# Editing a nanobody against VP5

Target, VP5: MKLYSVYDKKSMIYGQIMTCQDEIQAKRLFERAVNDDETMLFHYPEDFVLVEICDFDEHTGNITTMPMPKQILEAQACFPIEK

Starting nanobody, numbered sequentially along the chain: DVQLVESGGGLVQAGGSLRLSCAASGFTVSDYLMYWGRQAPGKGREWVSGIMPNDGDTAYASSVKGRFTISRDNAKNTLYLQMNNLKPEDTALYYCVKAELDDYGSPFFKFKRQYWGQGTQVTVSS

Folding the sequences together gives this model.
Amino acid sequence: MKLYSVYDKKSMIYGQIMTCQDEIQAKRLFERAVNDDETMLFHYPEDFVLVEICDFDEHTGNITTMPMPKQILEAQACFPIEK
Amino acid sequence: DVQLVESGGGLVQAGGSLRLSCAASGFTVSDYLMYWGRQAPGKGREWVSGIMPNDGDTAYASSVKGRFTISRDNAKNTLYLQMNNLKPEDTALYYCVKAELDDYGSPFFKFKRQYWGQGTQVTVSS
């Protein structure tokens, strides 16, 4: 399974880690959150990006990392056509 | 008790200006994320502008950017919204909001709690 986080570019902090089976699931959860007006992502979409942190093997407990977190989707890209 | 009291609404012609105030009590305005929202008749809530705790960084909805200015006066514990070049589509009930983040409990920076004012009506005639 893969571990994901939301990176706050303003504070330079990664949010709480979450697990998803694939990127499609992670994007769906992120897009729902961006469209929830009870989140910072909704109010400050220019400041947040969904990232993949690592791969976690749930059978062995091994963690496989990349040289740096992989940027997946900007919060501001999740809104309908802006006007 | 947290209280948010909006004022400064009214009837104004298109192109005009208004300044909204939100007098806050029960907390220090600069310690929390504060924002203005609005709701037009028959429509959902719309976020308008916010100001971050501490450093006071501001953000605006694209529909109001360049026309509206959010600010706060920490000595009066009051949030402001200066609205210039008003348009009929700006007609709405305007309310201020105190938002509390869940520091350790959310992967999506979800607010733990929000406190809402009663609102002040802004009506822009054509």
């Amino acid at each position: 399974m893969k571990l994901y986080s939301v990176y706050d570019k303003k504070s330079m902090i990664y949010g709480q880690i979450m697990t998803c089976q694939d990127e499609i699931q992670a994007k769906r959860l992120f897009e729902r959150a961006v469209n929830d007006d009870e989140t910072m992502l909704f109010h400050y979409p220019e400041d947040f990006v969904l990232v993949e942190i690592c791969d976690f093997d749930e059978h062995t407990g091994n963690i496989t990392t990349m040289p740096m977190p992989k940027q997946i989707l900007e919060a501001q890209a999740c809104f309908p056509i802006e006007k | 008790d947290v209280q948010l009291v909006e004022s400064g609404g009214g009837l104004v012609q298109a192109g005009g200006s208004l300044r909204l105030s939100c007098a806050a009590s029960g907390f220090t305005v600069s310690d929390y994320l504060m924002y203005w929202g609005r709701q037009a008749p028959g429509k959902g809530r719309e976020w308008v502008s916010g100001i971050m705790p501490n450093d006071g960084d501001t953000a605006y909805a694209s529909s109001v950017k360049g026309r509206f200015t959010i600010s706060r006066d920490n000595a009066k514990n009051t949030l402001y919204l200066q609205m210039n070049n008003l348009k009929p589509e700006d007609t709405a009930l305007y309310y201020c909001v105190k938002a509390e983040l869940d520091d350790y409990g959310s992967p999506f920076f979800k607010f733990k709690r929000q406190y809402w004012g009663q609102g002040t009506q802004v009506t822009v005639s054509s």

All structures and binding outcomes here are a computer model's predictions, not measurements.

## CDR3 and its neighbours

Q: Predict the direction in which D55E/Y104S/S106P shifts affinity for VP5.

A: Downward; predicted affinity drops. In the starting design, binder Asp55 grazes target Lys10, while binder Tyr104 and Ser106 graze target Gln16. The candidate cannot be placed reliably on the target, and these light contacts do not reveal which edit is responsible.

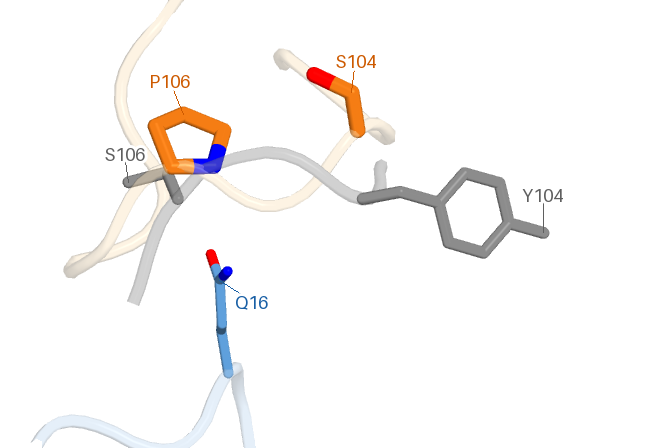
S106P and Y104S near target Gln16, with old side chains in gray, new ones in orange and target residues in blue. Dashes in these pictures mark polar contacts in a single prediction; only those that persist from model to model count as bonds in the text.

Q: If the binder carried F111R, would its binding get stronger?

A: No, it is predicted to weaken instead. Binder Phe111 lies against target Glu38, Thr39, Met40 and His43, and shares a backbone hydrogen bond with Glu38. Arginine's position is uncertain, but a flexible, charged side chain is probably a poor substitute for the ring's packing, even near an acidic residue.

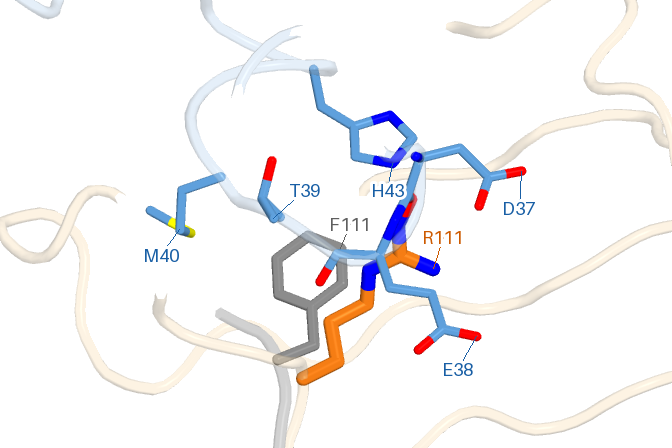
F111R with target Asp37, Glu38, Thr39, Met40 and His43.

Q: What does Y104T/S106Q do to affinity for the target?

A: It leaves predicted affinity about the same, so the starting design remains the current lead. Both original residues only brush target Gln16. The new contacts are uncertain, but the result suggests that neither original side chain is essential.

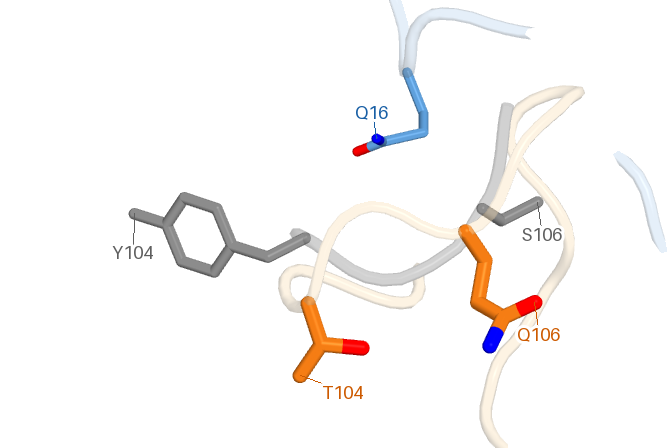
S106Q and Y104T near target Gln16.

Q: Would you expect D57E/K110R/F111H to loosen the binder's hold?

A: Yes, the modelled hold loosens. In the current lead, binder Asp57 forms a salt bridge with target Lys10, and binder Lys110 pairs with target Asp36 and Glu38. The edits preserve those charges but change their reach, and put a more polar ring at binder position 111. With no dependable structure, any of them could account for the loss.

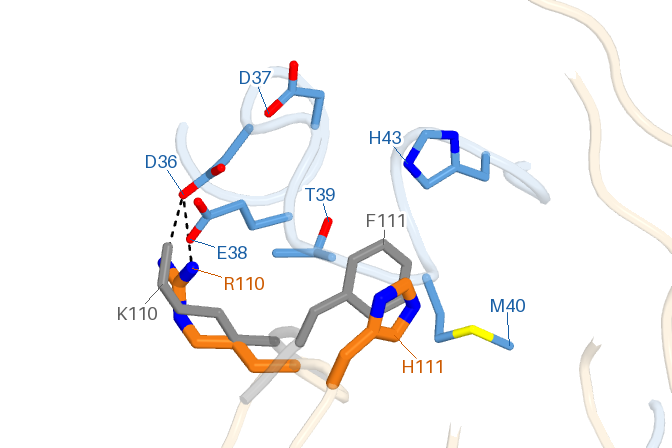
F111H and K110R with target Asp36 through Met40 and His43.

Q: State how F108L/F109P/K110H alters the interaction with the target.

A: The computed interaction is diminished. Binder Phe108 sits among target Val6, Met18, Leu29, Phe30, Ala33 and Leu41. Binder Phe109 meets target Val6, Gly15, Met40, Leu41 and Phe48, and bonds to the Met40 backbone. The candidate's placement is unresolved. Losing both rings, removing a backbone NH with proline and giving up the lysine's salt bridges are all plausible costs.

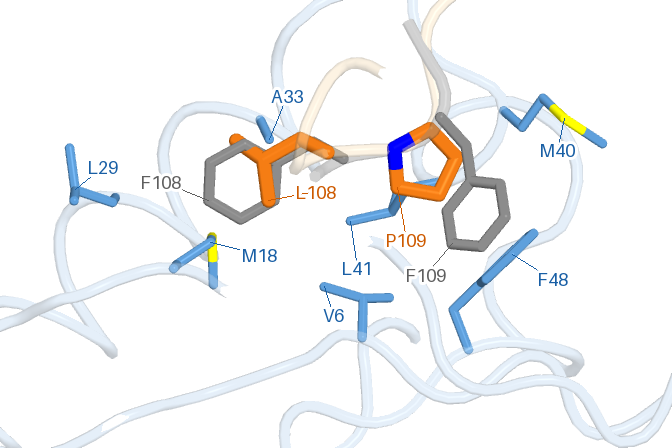
F109P and F108L with target Val6, Met18, Leu29, Ala33, Met40, Leu41 and Phe48.

Q: Describe the change in predicted affinity resulting from Y35F/F108R/K110D.

A: Predicted affinity falls, and the starting design stays in place. Binder Tyr35, which rests on target His43, loses its hydroxyl. No trustworthy pose emerges, but in the old one binder Arg108 would bring charge into a hydrophobic pocket, and binder Asp110 would face the acidic target residues Asp36 and Glu38. Either mismatch could contribute.

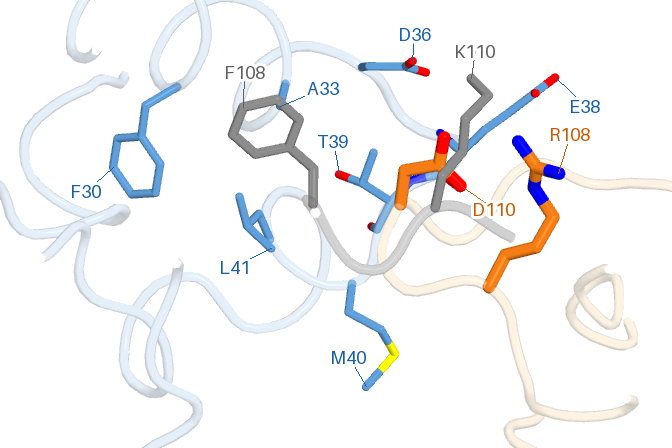
F108R and K110D laid onto the earlier design's pose, with target residues including Phe30, Ala33, Asp36 and Glu38.

## Around target Met18, His43 and Tyr44

Q: In which direction does Y35L/P107V shift affinity?

A: Upward; predicted affinity rises, and this candidate becomes the current lead. Binder Leu35 still touches target His43, and binder Val107 meets target Gln16 and Met18 as proline did. Elsewhere, binder framework residue Trp47 trades its hydrogen bond to target His43 for hydrogen bonding and packing with target Asp37. The interface may be settling into a better fit, though neither edit can be credited alone.

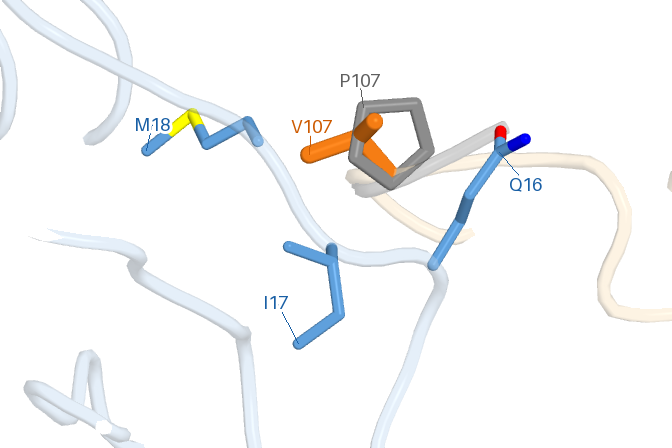
P107V with target Gln16, Ile17 and Met18.

Q: If the current lead carried L33F, would it bind more strongly?

A: Yes, predicted binding gets much stronger, and the edit is carried forward. In the lead being edited, Leu33 of binder CDR1 packs only against target Tyr44. Phenylalanine keeps that contact and also reaches target Met40 and His43. Its broad, flat ring probably covers this patch of methionine and aromatic side chains more fully than leucine can.

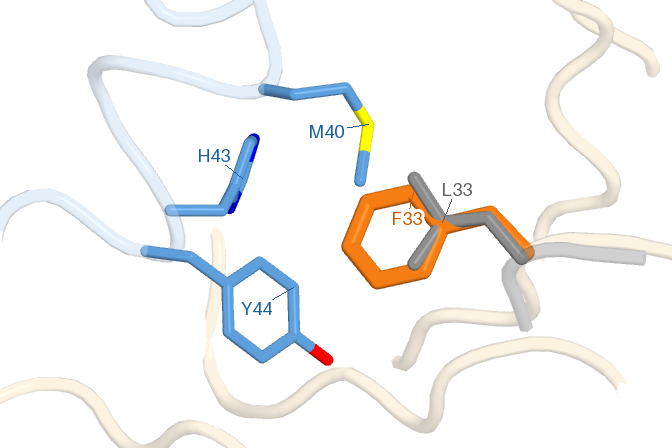
L33F with target Met40, His43 and Tyr44.

Q: A basic question: what does T58V/F108H do to affinity?

A: It greatly reduces predicted affinity. Binder position 58 grazes target Tyr44 with either side chain. Binder His108, however, loses the phenylalanine's packing in the pocket and only skims target Ala33, Thr39, Met40 and Leu41. Hydrogen bonds from binder Tyr104 and Ser106 to target Gln16 also disappear. A polar ring in a hydrophobic site is the likelier cause, although the edits are not separated.

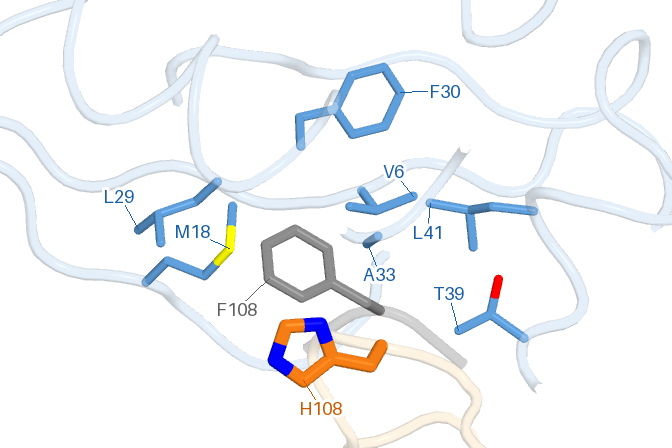
F108H with target Val6, Met18, Leu29, Phe30, Ala33, Thr39 and Leu41.

## CDR2 and the CDR3 stretch beside target Gln16

Q: Would you expect M52E to loosen the hold on VP5?

A: Yes, the predicted hold loosens sharply. Met52 in binder CDR2 nestles against target Met40 and Tyr44. Glutamate keeps the Tyr44 contact and gains a salt bridge with target Lys10, but leaves Met40 and sits near the like charge of target Asp47. The new salt bridge apparently cannot pay for putting an acid in this partly nonpolar, partly acidic site.

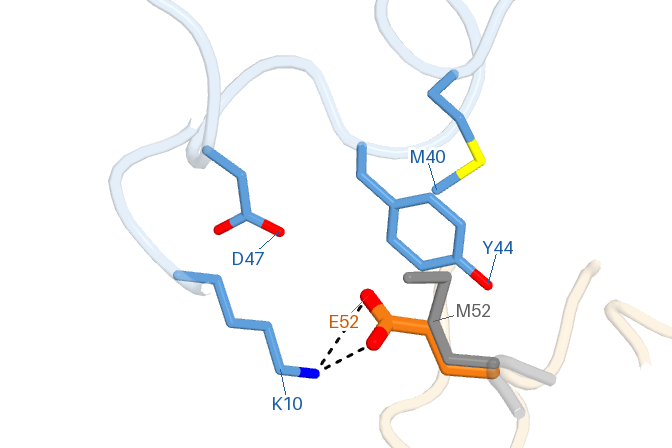
M52E with target Lys10, Met40, Tyr44 and Asp47.

Q: State how Y104N alters the interaction between binder and target.

A: It leaves the modelled interaction essentially unaltered, and the edit is not kept. Binder Tyr104 makes a backbone hydrogen bond to target Gln16, whereas asparagine makes only glancing contact. Neither that bond nor the large ring seems to contribute much here.

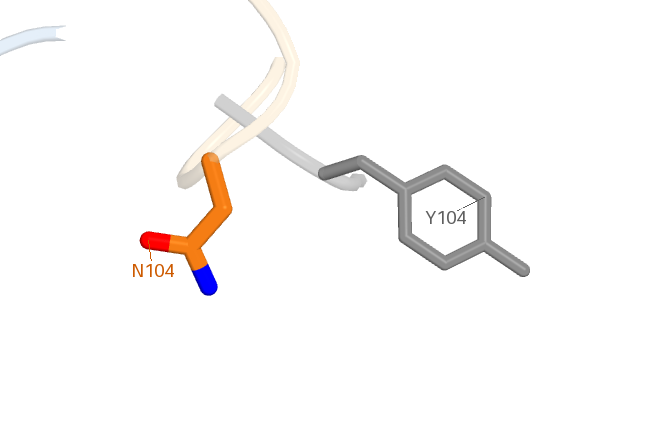
Y104N, with no target residue close enough to be drawn.

Q: Describe what happens to predicted affinity with M52E/Y104N/G105N.

A: Predicted affinity falls steeply. The candidate replaces binder Met52, which lies on target Met40 and Tyr44, along with Tyr104 and Gly105 in the binder loop beside target Gln16. Its own contacts cannot be assigned. M52E is the main suspect, since it causes a large drop alone while Y104N does not.

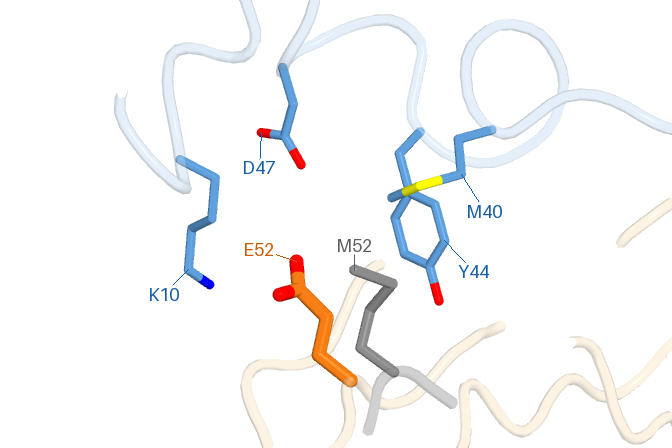
M52E beside target Lys10, Met40, Tyr44 and Asp47.

Q: Predict which way L35Y/M52Y moves affinity.

A: Downward; affinity is expected to drop a long way. Binder Leu35, by now only lightly touching target His43, reverts to tyrosine, and a bulky ring replaces binder Met52 against target Met40 and Tyr44. Crowding near binder Phe33 is conceivable, but there is no reliable structure to check, and the current lead stands.

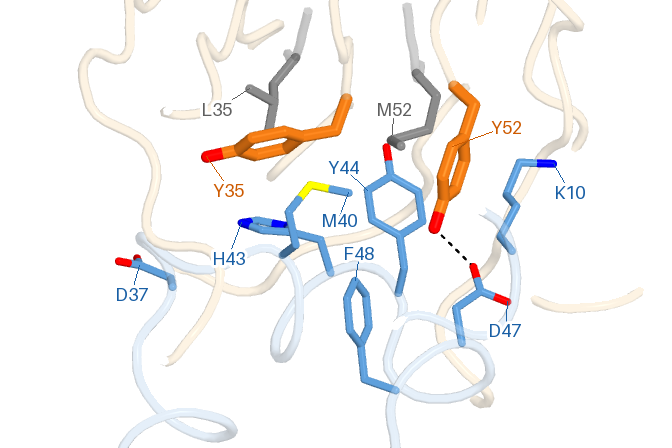
M52Y and L35Y with target residues including Lys10, Met40, His43 and Tyr44.

Q: Would binding get stronger if the binder carried Y104N/G105N/S106G?

A: Yes, it is predicted to strengthen, and all three edits enter the current lead. Binder Asn104 packs against target Gln16 in place of the earlier hydrogen bond, and binder Asn105 brushes target Ile13. Binder Gly106 preserves serine's backbone bond with target Gln16.

The contacts do not explain the gain: binder Phe108 even loses touch with target Leu41, and binder Phe111 with target His43. Since Y104N alone is neutral, the other edits or the combination presumably matter, perhaps because moving the glycine lets the loop turn with less strain.

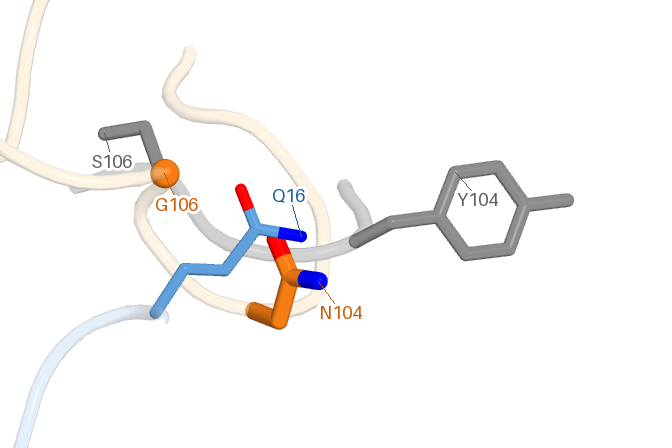
S106G and Y104N near target Gln16.

Q: What does T58A do to affinity for VP5?

A: It raises predicted affinity, so the edit is kept. Threonine and alanine at this binder CDR2 position both make only marginal contact with target Tyr44, which leaves the improvement unexplained. A smaller side chain may help the surrounding segment sit more comfortably.

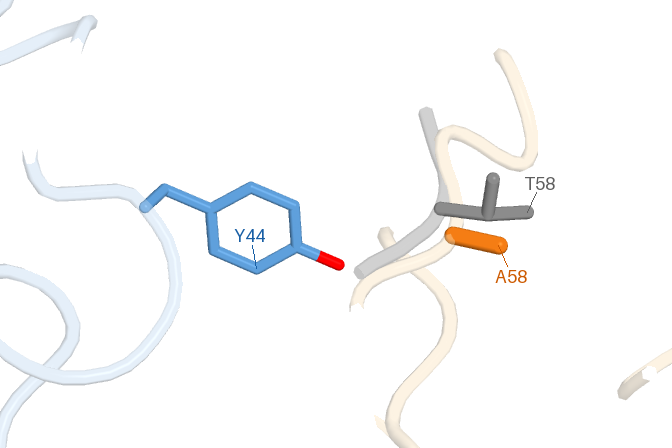
T58A near target Tyr44.

Q: On this updated lead, would you expect M52E to loosen the hold?

A: Yes, the computed hold loosens. This time binder Glu52 retains contact with both target Met40 and Tyr44 while pairing with target Lys10, so losing Met40 cannot be the whole explanation for the earlier drop. Binder Trp47 also shifts from target Asp37 to Phe42. What both single-edit candidates share is a negative charge near target Asp47, in a site that seems to suit neutral methionine better.

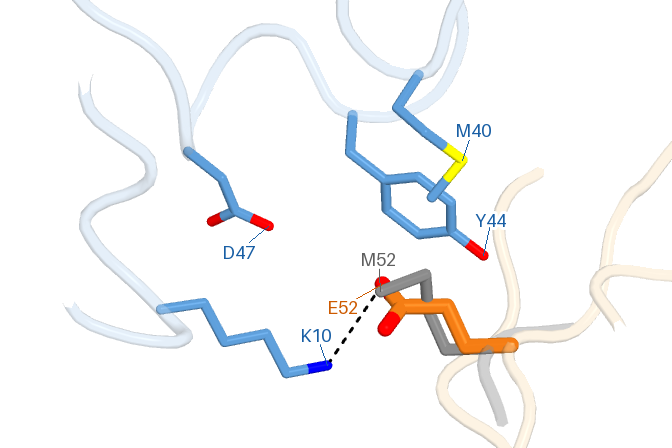
M52E among target Lys10, Met40, Tyr44 and Asp47.

## CDR3 along target Glu38 to Met40

Q: State how F111L alters the interaction with VP5.

A: The predicted interaction is greatly diminished. Binder Leu111 keeps the backbone bond and packing with target Glu38, but touches target Met40 instead of Thr39. Binder Trp47 also gives up target Asp37, gaining contact with target Phe42 and a hydrogen bond to His43. Hydrophobic character alone appears insufficient at position 111, where the ring's shape may support the neighbouring contacts.

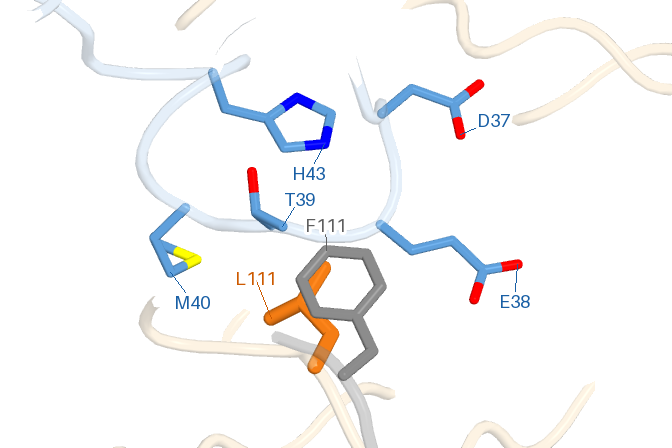
F111L with target Asp37, Glu38, Thr39, Met40 and His43.

Q: Describe the effect of L101M on predicted affinity.

A: Predicted affinity holds roughly steady, and the current lead is retained. Leucine and methionine at binder position 101 both rest against target Met40. They are nonpolar and similar in size, which probably lets either do the job.

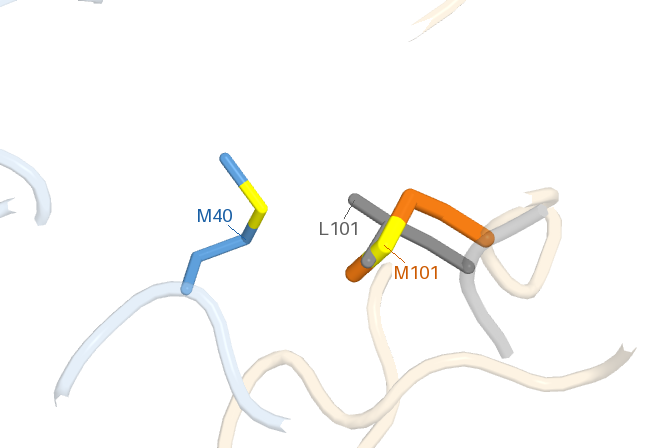
L101M beside target Met40.

## The whole interface

The best design carries L33F/Y35L/T58A/Y104N/G105N/S106G/P107V. It is predicted to bind far better than the starting nanobody, and its interface is modelled with confidence.

Final sequence: DVQLVESGGGLVQAGGSLRLSCAASGFTVSDYFMLWGRQAPGKGREWVSGIMPNDGDAAYASSVKGRFTISRDNAKNTLYLQMNNLKPEDTALYYCVKAELDDNNGVFFKFKRQYWGQGTQVTVSS

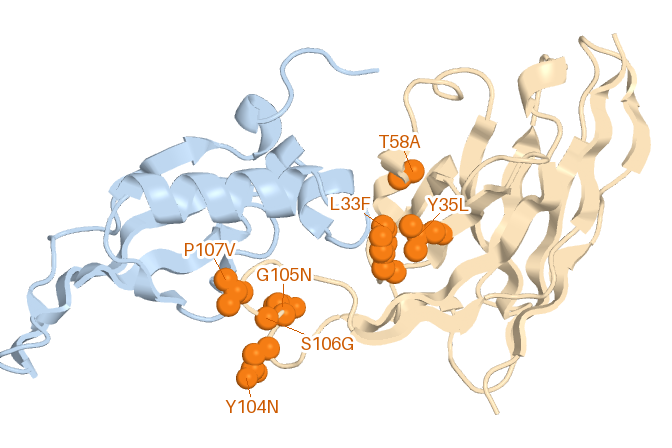
The whole final complex, with the target in pale blue, the binder in pale orange and side chains that differ from the start as orange spheres.

The predictions favor a binder built around aromatic packing. Binder Phe108 and Phe109 cover the hydrophobic target surface that includes Val6, Met18, Phe30 and Phe48, while binder Phe111 lies along target Glu38 and Thr39. Binder Phe33 and Met52 share the patch around target Met40 and Tyr44. Single edits support the choices at positions 33, 52 and 111, whereas the case for 108 and 109 rests on contacts and combined edits.

Around this core, the predictions favor keeping complementary charges, with binder Lys110 by target Asp36 and binder Asp55 and Asp57 by target Lys10. In the binder they also favor a small alanine at 58, Leu35 together with Val107, and Asn104, Asn105 and Gly106 as a set. Position 101 accepts leucine or methionine.

They disfavor glutamate at binder position 52, even when it gains a salt bridge, and arginine or leucine at 111. Replacing binder Phe108 or Lys110 also looks risky, since every candidate that does so is predicted to bind more weakly, though always with other edits present.